Exploring a minibinder for SarZ

The target is the HTH-type transcriptional regulator SarZ from Sulfolobaceae.

Target sequence: MLKNEEKVKVFSNIAKINRAMQRELNKRLDKIGLTYLDFLVLRALTEGQSTMVSLSRRFYVTQSAMTIAIDRLERNGLVKRERDKQDRRVIYVKITDEGIKIFQKAIEVYLQLAEEILNGIDTELIMETINNLEKILEKINSLKD

Starting binder sequence: MSEKEKEIKRLVDEGEKILTGNVADPKAKEESLEIFEKAAAILPEAEGVDEELAFRARGGANFRLAKDII

A model of the two together, with the target as the first chain:
């Protein structure tokens, strides 16, 4: 039976790792001219054309904050706006060729960071960690009943 | 530019061209992925490859992982 300290430590470690990873990834992405939000926007656009409204909703930011991010990305040639021909109030955001190139680099930036962090940790331990985190996630998801 | 670096560049350019205007299309993604994987497979055998080109090749070869990143 787990002690209360151990129950707390599991979730506190997950939270600390997430914050530390995001902080370090932001520093690495900055070197290629991206913010964390920029990367998330580019990823969403590689999954399909998205509207300004849907992007704001998906990433839990205000439309004004998303507009600022999209303006910067468009100024840098990474995305472009296209107004919907059927409903001129709808604005689609599309990734450009240069945006695709930068997104590919961002994927590699993430993977190199992940390698640096995991290097020297026993491979079997990493695989056990993955499996245990998946079990915890499954338990959390089952709480939806 | 070495012969291997020239081939890597050719493959990366080809994969990116397939994605142009079609990045969300599953067929274009799968076709480009195969090309990026070929480019990434050459990288260990090549010396002095431009870092940006190498990042594009490896990033492209791992495109399927992007949905799970962050």
């Amino acid at each position: 039976m787990l002690k209360n300290e151990e129950k707390v430590k599991v979730f506190s470690n997950i939270a600390k790792i997430n914050r530390a990873m995001q902080r370090e990834l932001n520093k690495r992405l900055d070197k290629i001219g991206l913010t964390y939000l920029d990367f998330l926007v580019l990823r969403a656009l590689t999954e399909g054309q998205s509207t300004m409204v849907s992007l704001s909703r998906r990433f839990y930011v205000t439309q004004s904050a998303m507009t600022i991010a999209i303006d910067r990305l468009e100024r840098n040639g990474l995305v472009k706006r296209e107004r919907d021909k059927q409903d001129r109030r709808v604005i689609y955001v599309k990734i450009t060729d240069e945006g695709i190139k930068i997104f590919q680099k961002a994927i590699e930036v993430y993977l190199q960071l992940a390698e640096e962090i995991l290097n020297g940790i026993d491979t079997e331990l990493i695989m056990e960690t993955i499996n245990n985190l998946e079990k915890i996630l499954e338990k959390i998801n089952s709480l939806k009943d | 530019m070495s012969e291997k670096e020239k081939e890597i560049k050719r493959l990366v350019d080809e994969g990116e061209k397939i994605l142009t205007g079609n990045v969300a299309d599953p067929k274009a993604k799968e076709e480009s992925l195969e090309i990026f994987e070929k480019a990434a497979a050459i990288l260990p055998e090549a010396e002095g490859v431009d870092e940006e080109l190498a990042f594009r090749a490896r990033g492209g070869a791992n495109f399927r992982l992007a949905k799970d990143i962050i």

Every structure and effect on binding described here is a computed prediction, presumably a reasonable guess, and none has been measured.

1. What happens when the binder takes F36Q in helix 2 together with N62L in helix 3? The mutant scores far below the starting design, which remains the parent. In the parent, F36 rests against target Q104 and N62 against target L111. The mutant cannot be placed reliably on the target, so its contacts are unknown and neither mutation can be blamed alone.

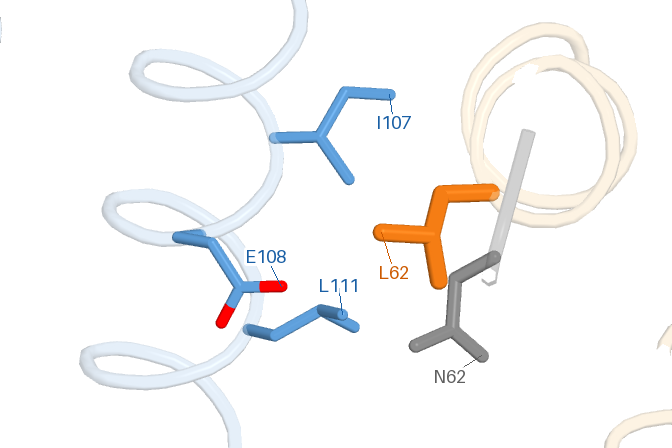
N62L is shown with target I107, E108 and L111, the old side chain in gray, the new one in orange and the target's residues in blue. The close-ups each come from a single predicted structure, whose polar contacts are dashed; the discussion ignores those that don't recur across predictions.

2. Does V23I, in the loop after the binder's first helix, make a difference? The prediction is about level, and the parent stays. Isoleucine meets the same target residues as valine, T46, I95 and I100, while binder A66 loses touch with target I107. This largely nonpolar patch seems to accept the extra carbon without rewarding it.

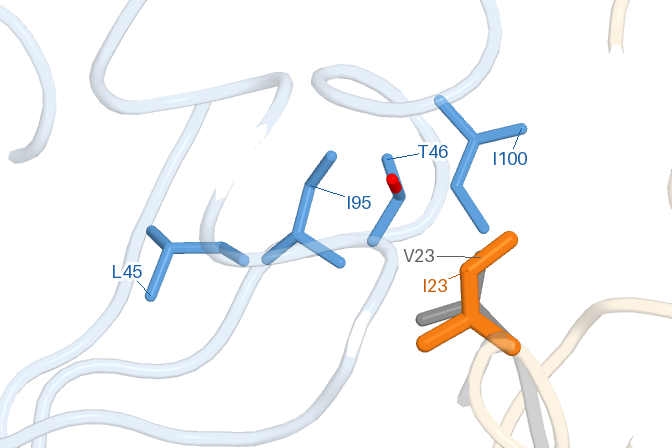
V23I appears beside target L45, T46, I95 and I100.

3. How does the binder fare with I70A at its C-terminus? It is predicted to bind better, and this mutant becomes the parent. I70 lies against target Y36, whereas A70 touches both Y36 and F39 and hydrogen-bonds through its backbone to target R43. A smaller side chain may let the chain end settle closer. Elsewhere, binder A24 picks up target E47, while binder V23 and A66 let go of target I95 and I107, respectively.

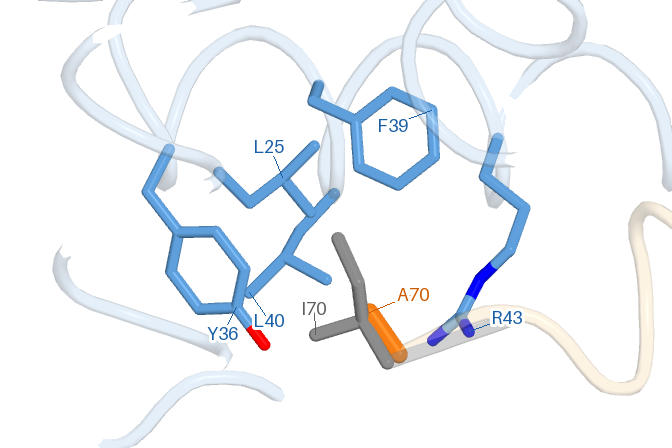
Target L25, Y36, F39, L40 and R43 are drawn around I70A.

4. What about G59N, within the binder's third helix? The predicted loss is large, so the parent is kept. G59 only grazes target Q104, I107 and E108, and with asparagine there the model finds no dependable binding arrangement. Glycine's lack of a side chain may be what lets this helix lie close to the target's.

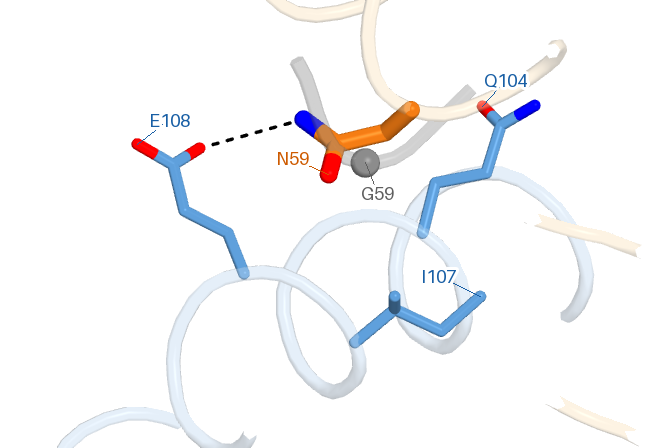
G59N is shown near target Q104, I107 and E108.

5. Where does T20Y, just past binder helix 1, leave the design? It comes out behind in the prediction and is dropped. T20 hydrogen-bonds to target D97; tyrosine gives up that bond and spreads over D97, I100 and K101. Binder E16, L19 and A24 lose their contacts with target K101, I100 and E47, which suggests that the ring displaces its neighbors. A new backbone bond from binder G21 to D97 and a contact between binder L65 and target L111 apparently do not compensate.

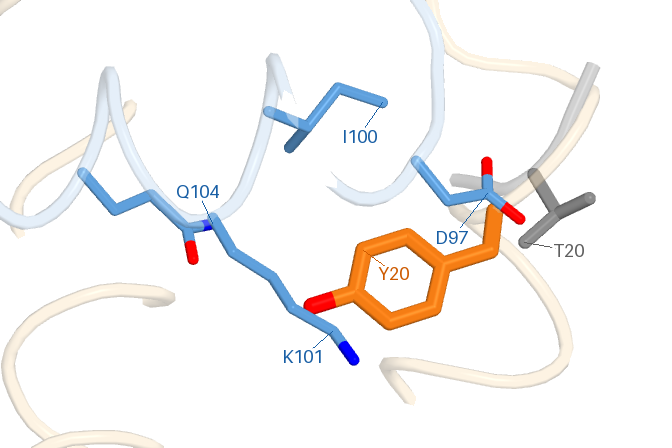
T20Y appears with target D97, I100, K101 and Q104.

6. What comes of pairing L19Y, in binder helix 1, with G59N? The pair scores far below the parent and is discarded. The parent's L19 leans on target I100 and its G59 skims the same target helix, but the mutant has no trustworthy placement to compare. G59N causes a large loss by itself, so this says little about tyrosine at position 19.

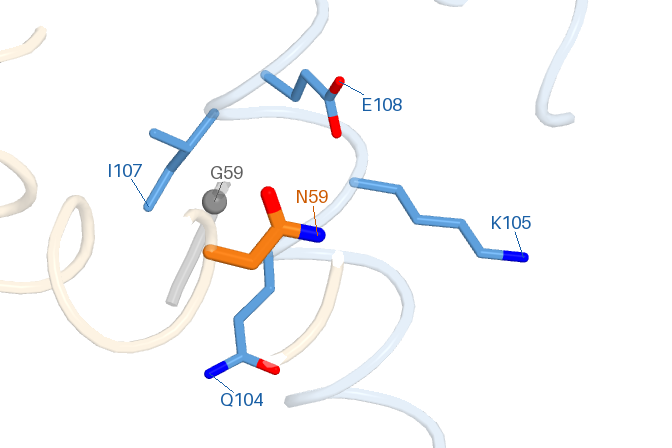
G59N is drawn with target Q104, K105, I107 and E108.

7. How does I69K, in the binder's tail, affect the prediction? The mutant is predicted to bind far worse, and isoleucine stays. I69 nestles among target F39, I107 and Y110, with its backbone hydrogen-bonded to target R43. The lysine mutant yields no convincing complex, plausibly because a charged group is costly to bury among these nonpolar and aromatic side chains.

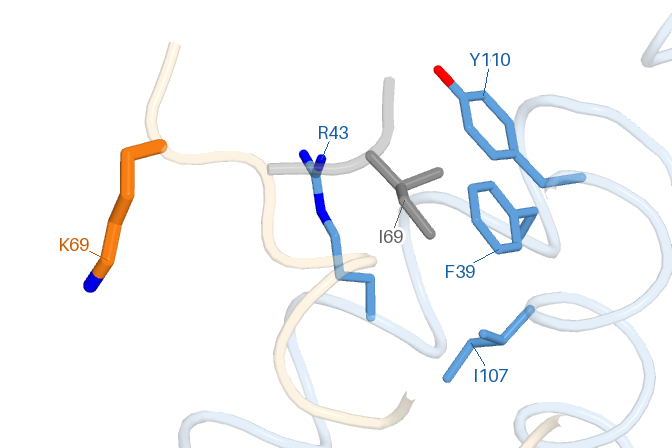
I69K is laid onto the parent's pose, with target F39, R43, I107 and Y110.

8. What does G59T do in binder helix 3? It brings a large predicted loss, so glycine is retained. Threonine only brushes target Q104 and E108. Binder F63 and L65 gain contacts with target I100 and L111, but binder A24, F36 and E52 no longer pack against target E47, Q104 and K105. As with asparagine, the likely trouble is that added bulk here disturbs how the helices meet.

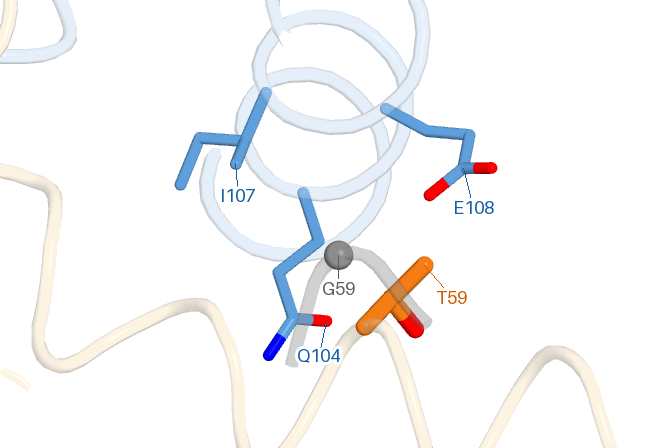
G59T is shown beside target Q104, I107 and E108.

9. What follows from combining T20S in the binder's first loop with F55L in helix 3? The mutant comes out ahead in the prediction, and both mutations are carried forward. Serine keeps threonine's hydrogen bond to target D97 without its packing. Leucine keeps phenylalanine's contacts with target K105 and E108 but not V109 and Q112. Smaller side chains may fit these charged surroundings more easily, though the contacts do not explain the gain or show which mutation supplies it.

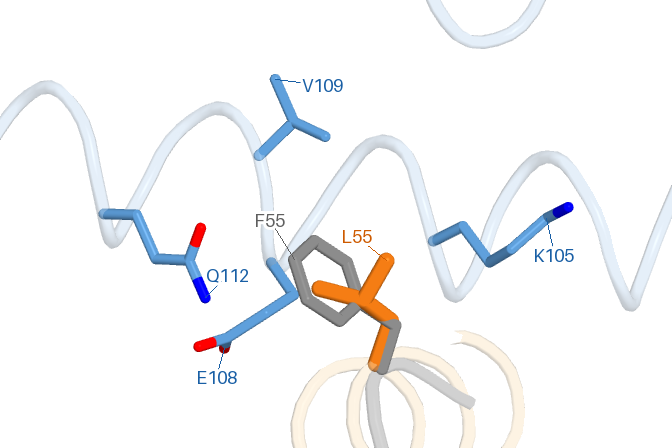
F55L appears with target K105, E108, V109 and Q112.

10. Do R58H and L65F, both in binder helix 3, shift the balance? They score below the parent and are set aside. Histidine still touches target E108 but, being shorter and mostly uncharged, lacks arginine's salt bridge to it. L65 lightly touches target L111, while F65 finds no lasting partner. The missing charge pair is a plausible cause, although neither mutation is tested alone.

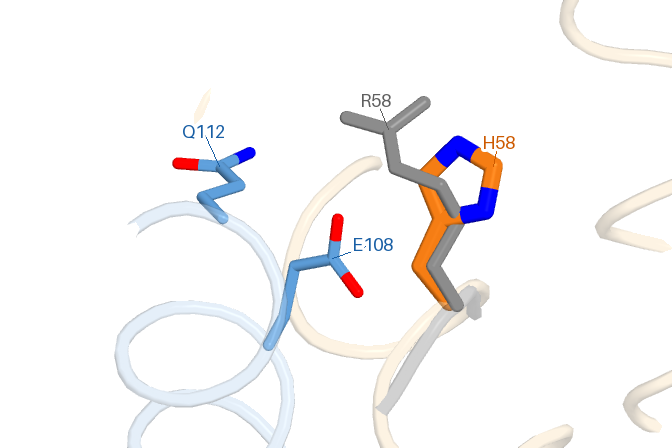
R58H is drawn near target E108 and Q112.

11. How do S20K in the binder's first loop and A70S at its end work together? Predicted binding is far worse, and the parent stands. Lysine swaps serine's hydrogen bond to target D97 for packing and a salt bridge. S70 hydrogen-bonds to target R43 but loses alanine's contacts with target Y36 and F39, and binder I69 parts from target I107. The polar gains may not repay the lost nonpolar packing, but either mutation could be responsible.

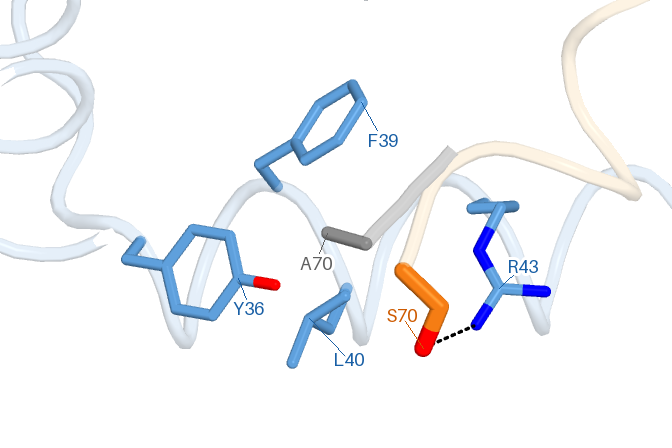
A70S is shown among target Y36, F39, L40 and R43.

12. Does E52D, early in binder helix 3, matter? It gives a predicted gain and joins the parent. Glutamate and aspartate both sit against target K105 and form a salt bridge with it, so the contacts alone do not account for the difference. Perhaps the shorter side chain holds the same charge pair while giving up less freedom of movement.

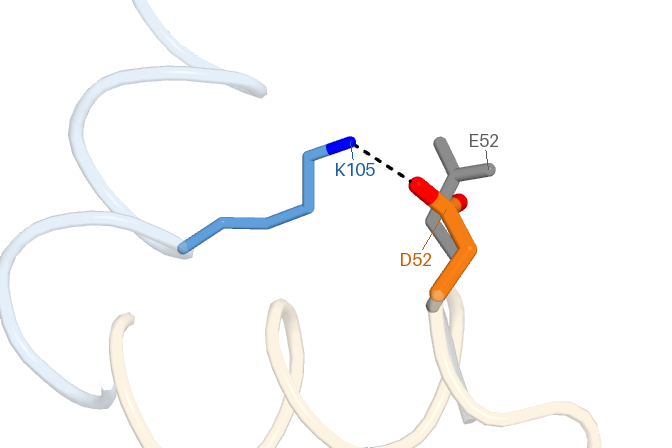
E52D appears next to target K105.

13. What is the effect of N62R, farther along that binder helix? The mutant scores below the parent and is not kept. Arginine preserves asparagine's contact with target L111 and adds a salt bridge to target E108, while binder A70 comes away from target Y36. The new charge pair may be worth less than an undisturbed fit at the tail.

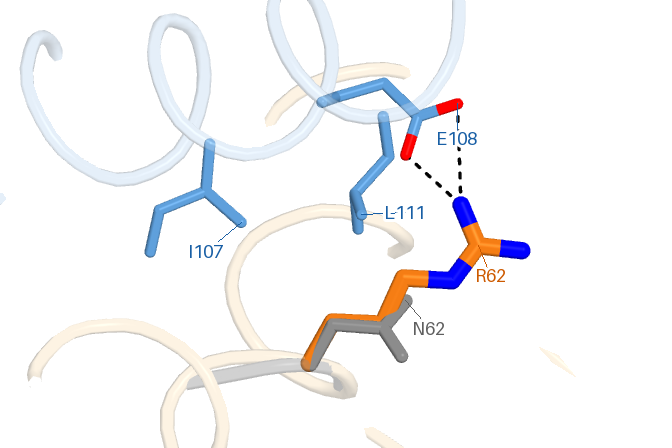
N62R is drawn with target I107, E108 and L111.

14. How does E16W, in binder helix 1, compare with the parent? It comes out far behind in the prediction, so glutamate remains. E16 lies against target K101, and tryptophan extends that contact to target D97 and I100. Binder G21 gains a backbone bond to D97, but binder L19, A24 and A70 lose target I100, E47 and Y36. The pattern resembles T20Y: a large ring here seems to win contacts at other residues' expense.

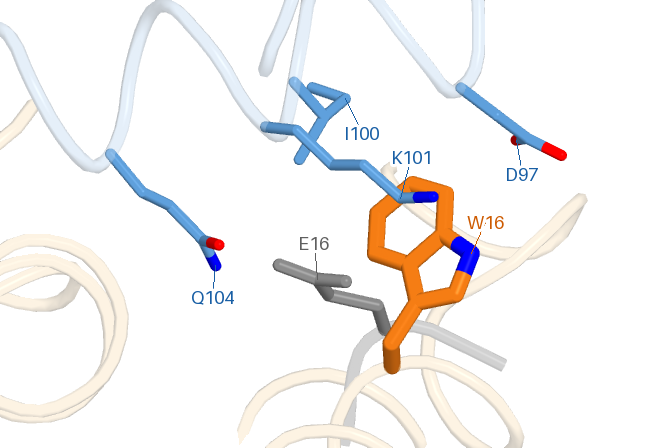
E16W is shown alongside target D97, I100, K101 and Q104.

15. What does the model make of N62V in binder helix 3? It predicts a large loss, leaving the parent unchanged. Valine still meets target L111, and binder E16 and the backbone of binder R56 gain hydrogen bonds to target Q104, yet binder A70 again leaves target Y36. Both single replacements of N62 may shift how the helix sits, and valine's poor fit to helical backbones could add to the cost.

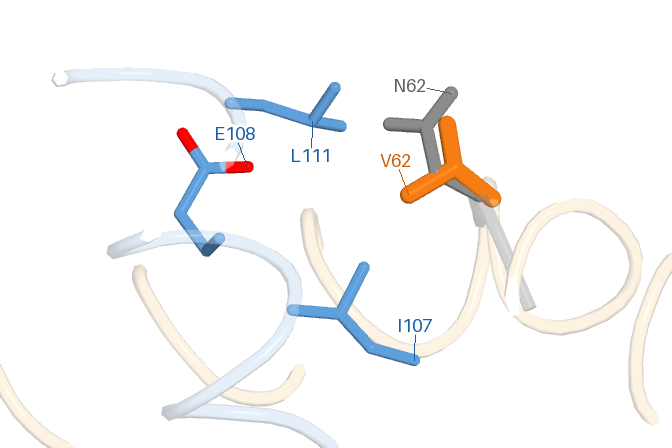
N62V appears beside target I107, E108 and L111.

16. Does F36I, in binder helix 2, change the picture? It scores about the same as the parent, which is retained. Phenylalanine rests on target Q104, whereas isoleucine hardly reaches it. That contact therefore seems to contribute little, at least while the position stays hydrophobic.

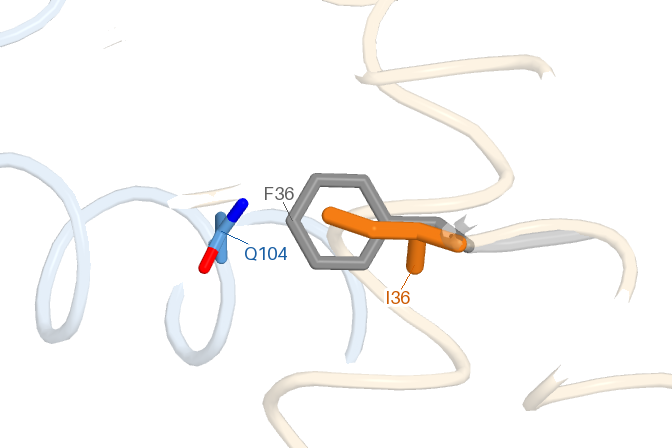
F36I is drawn with target Q104.

The best design carries T20S, E52D, F55L and I70A. It is predicted to bind far better than the starting design, and its interface is modelled with confidence.

Final binder sequence: MSEKEKEIKRLVDEGEKILSGNVADPKAKEESLEIFEKAAAILPEAEGVDEDLALRARGGANFRLAKDIA

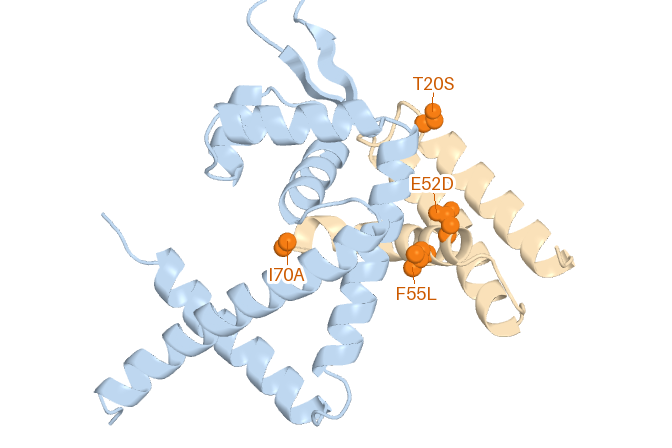
The whole final complex shows the target in pale blue and the binder in pale orange, with side chains that differ from the start as orange spheres.

On this target, the predictions favor a binder helix lying close along the target helix that bears K101 to L111. That means glycine at binder position 59 and asparagine rather than arginine or valine at 62. Binder F63 and A66, never varied, cover target F103. Along the charged stretch, the favored binder offers a short acid at 52 to target K105 and keeps arginine at 58 near target E108, with leucine at 55 touching both.

At the binder's tail, the predictions favor hydrophobic I69 against target F39, I107 and Y110, followed by a small alanine against target Y36, with both backbones bonding to target R43. In the first loop they favor a small hydroxyl side chain at 20 for target D97, and accept valine or isoleucine at 23. They disfavor added bulk at 59, lysine at 69 and large aromatic rings at 16 or 20, and an added salt bridge or hydrogen bond is no assurance of a predicted gain when existing packing is lost.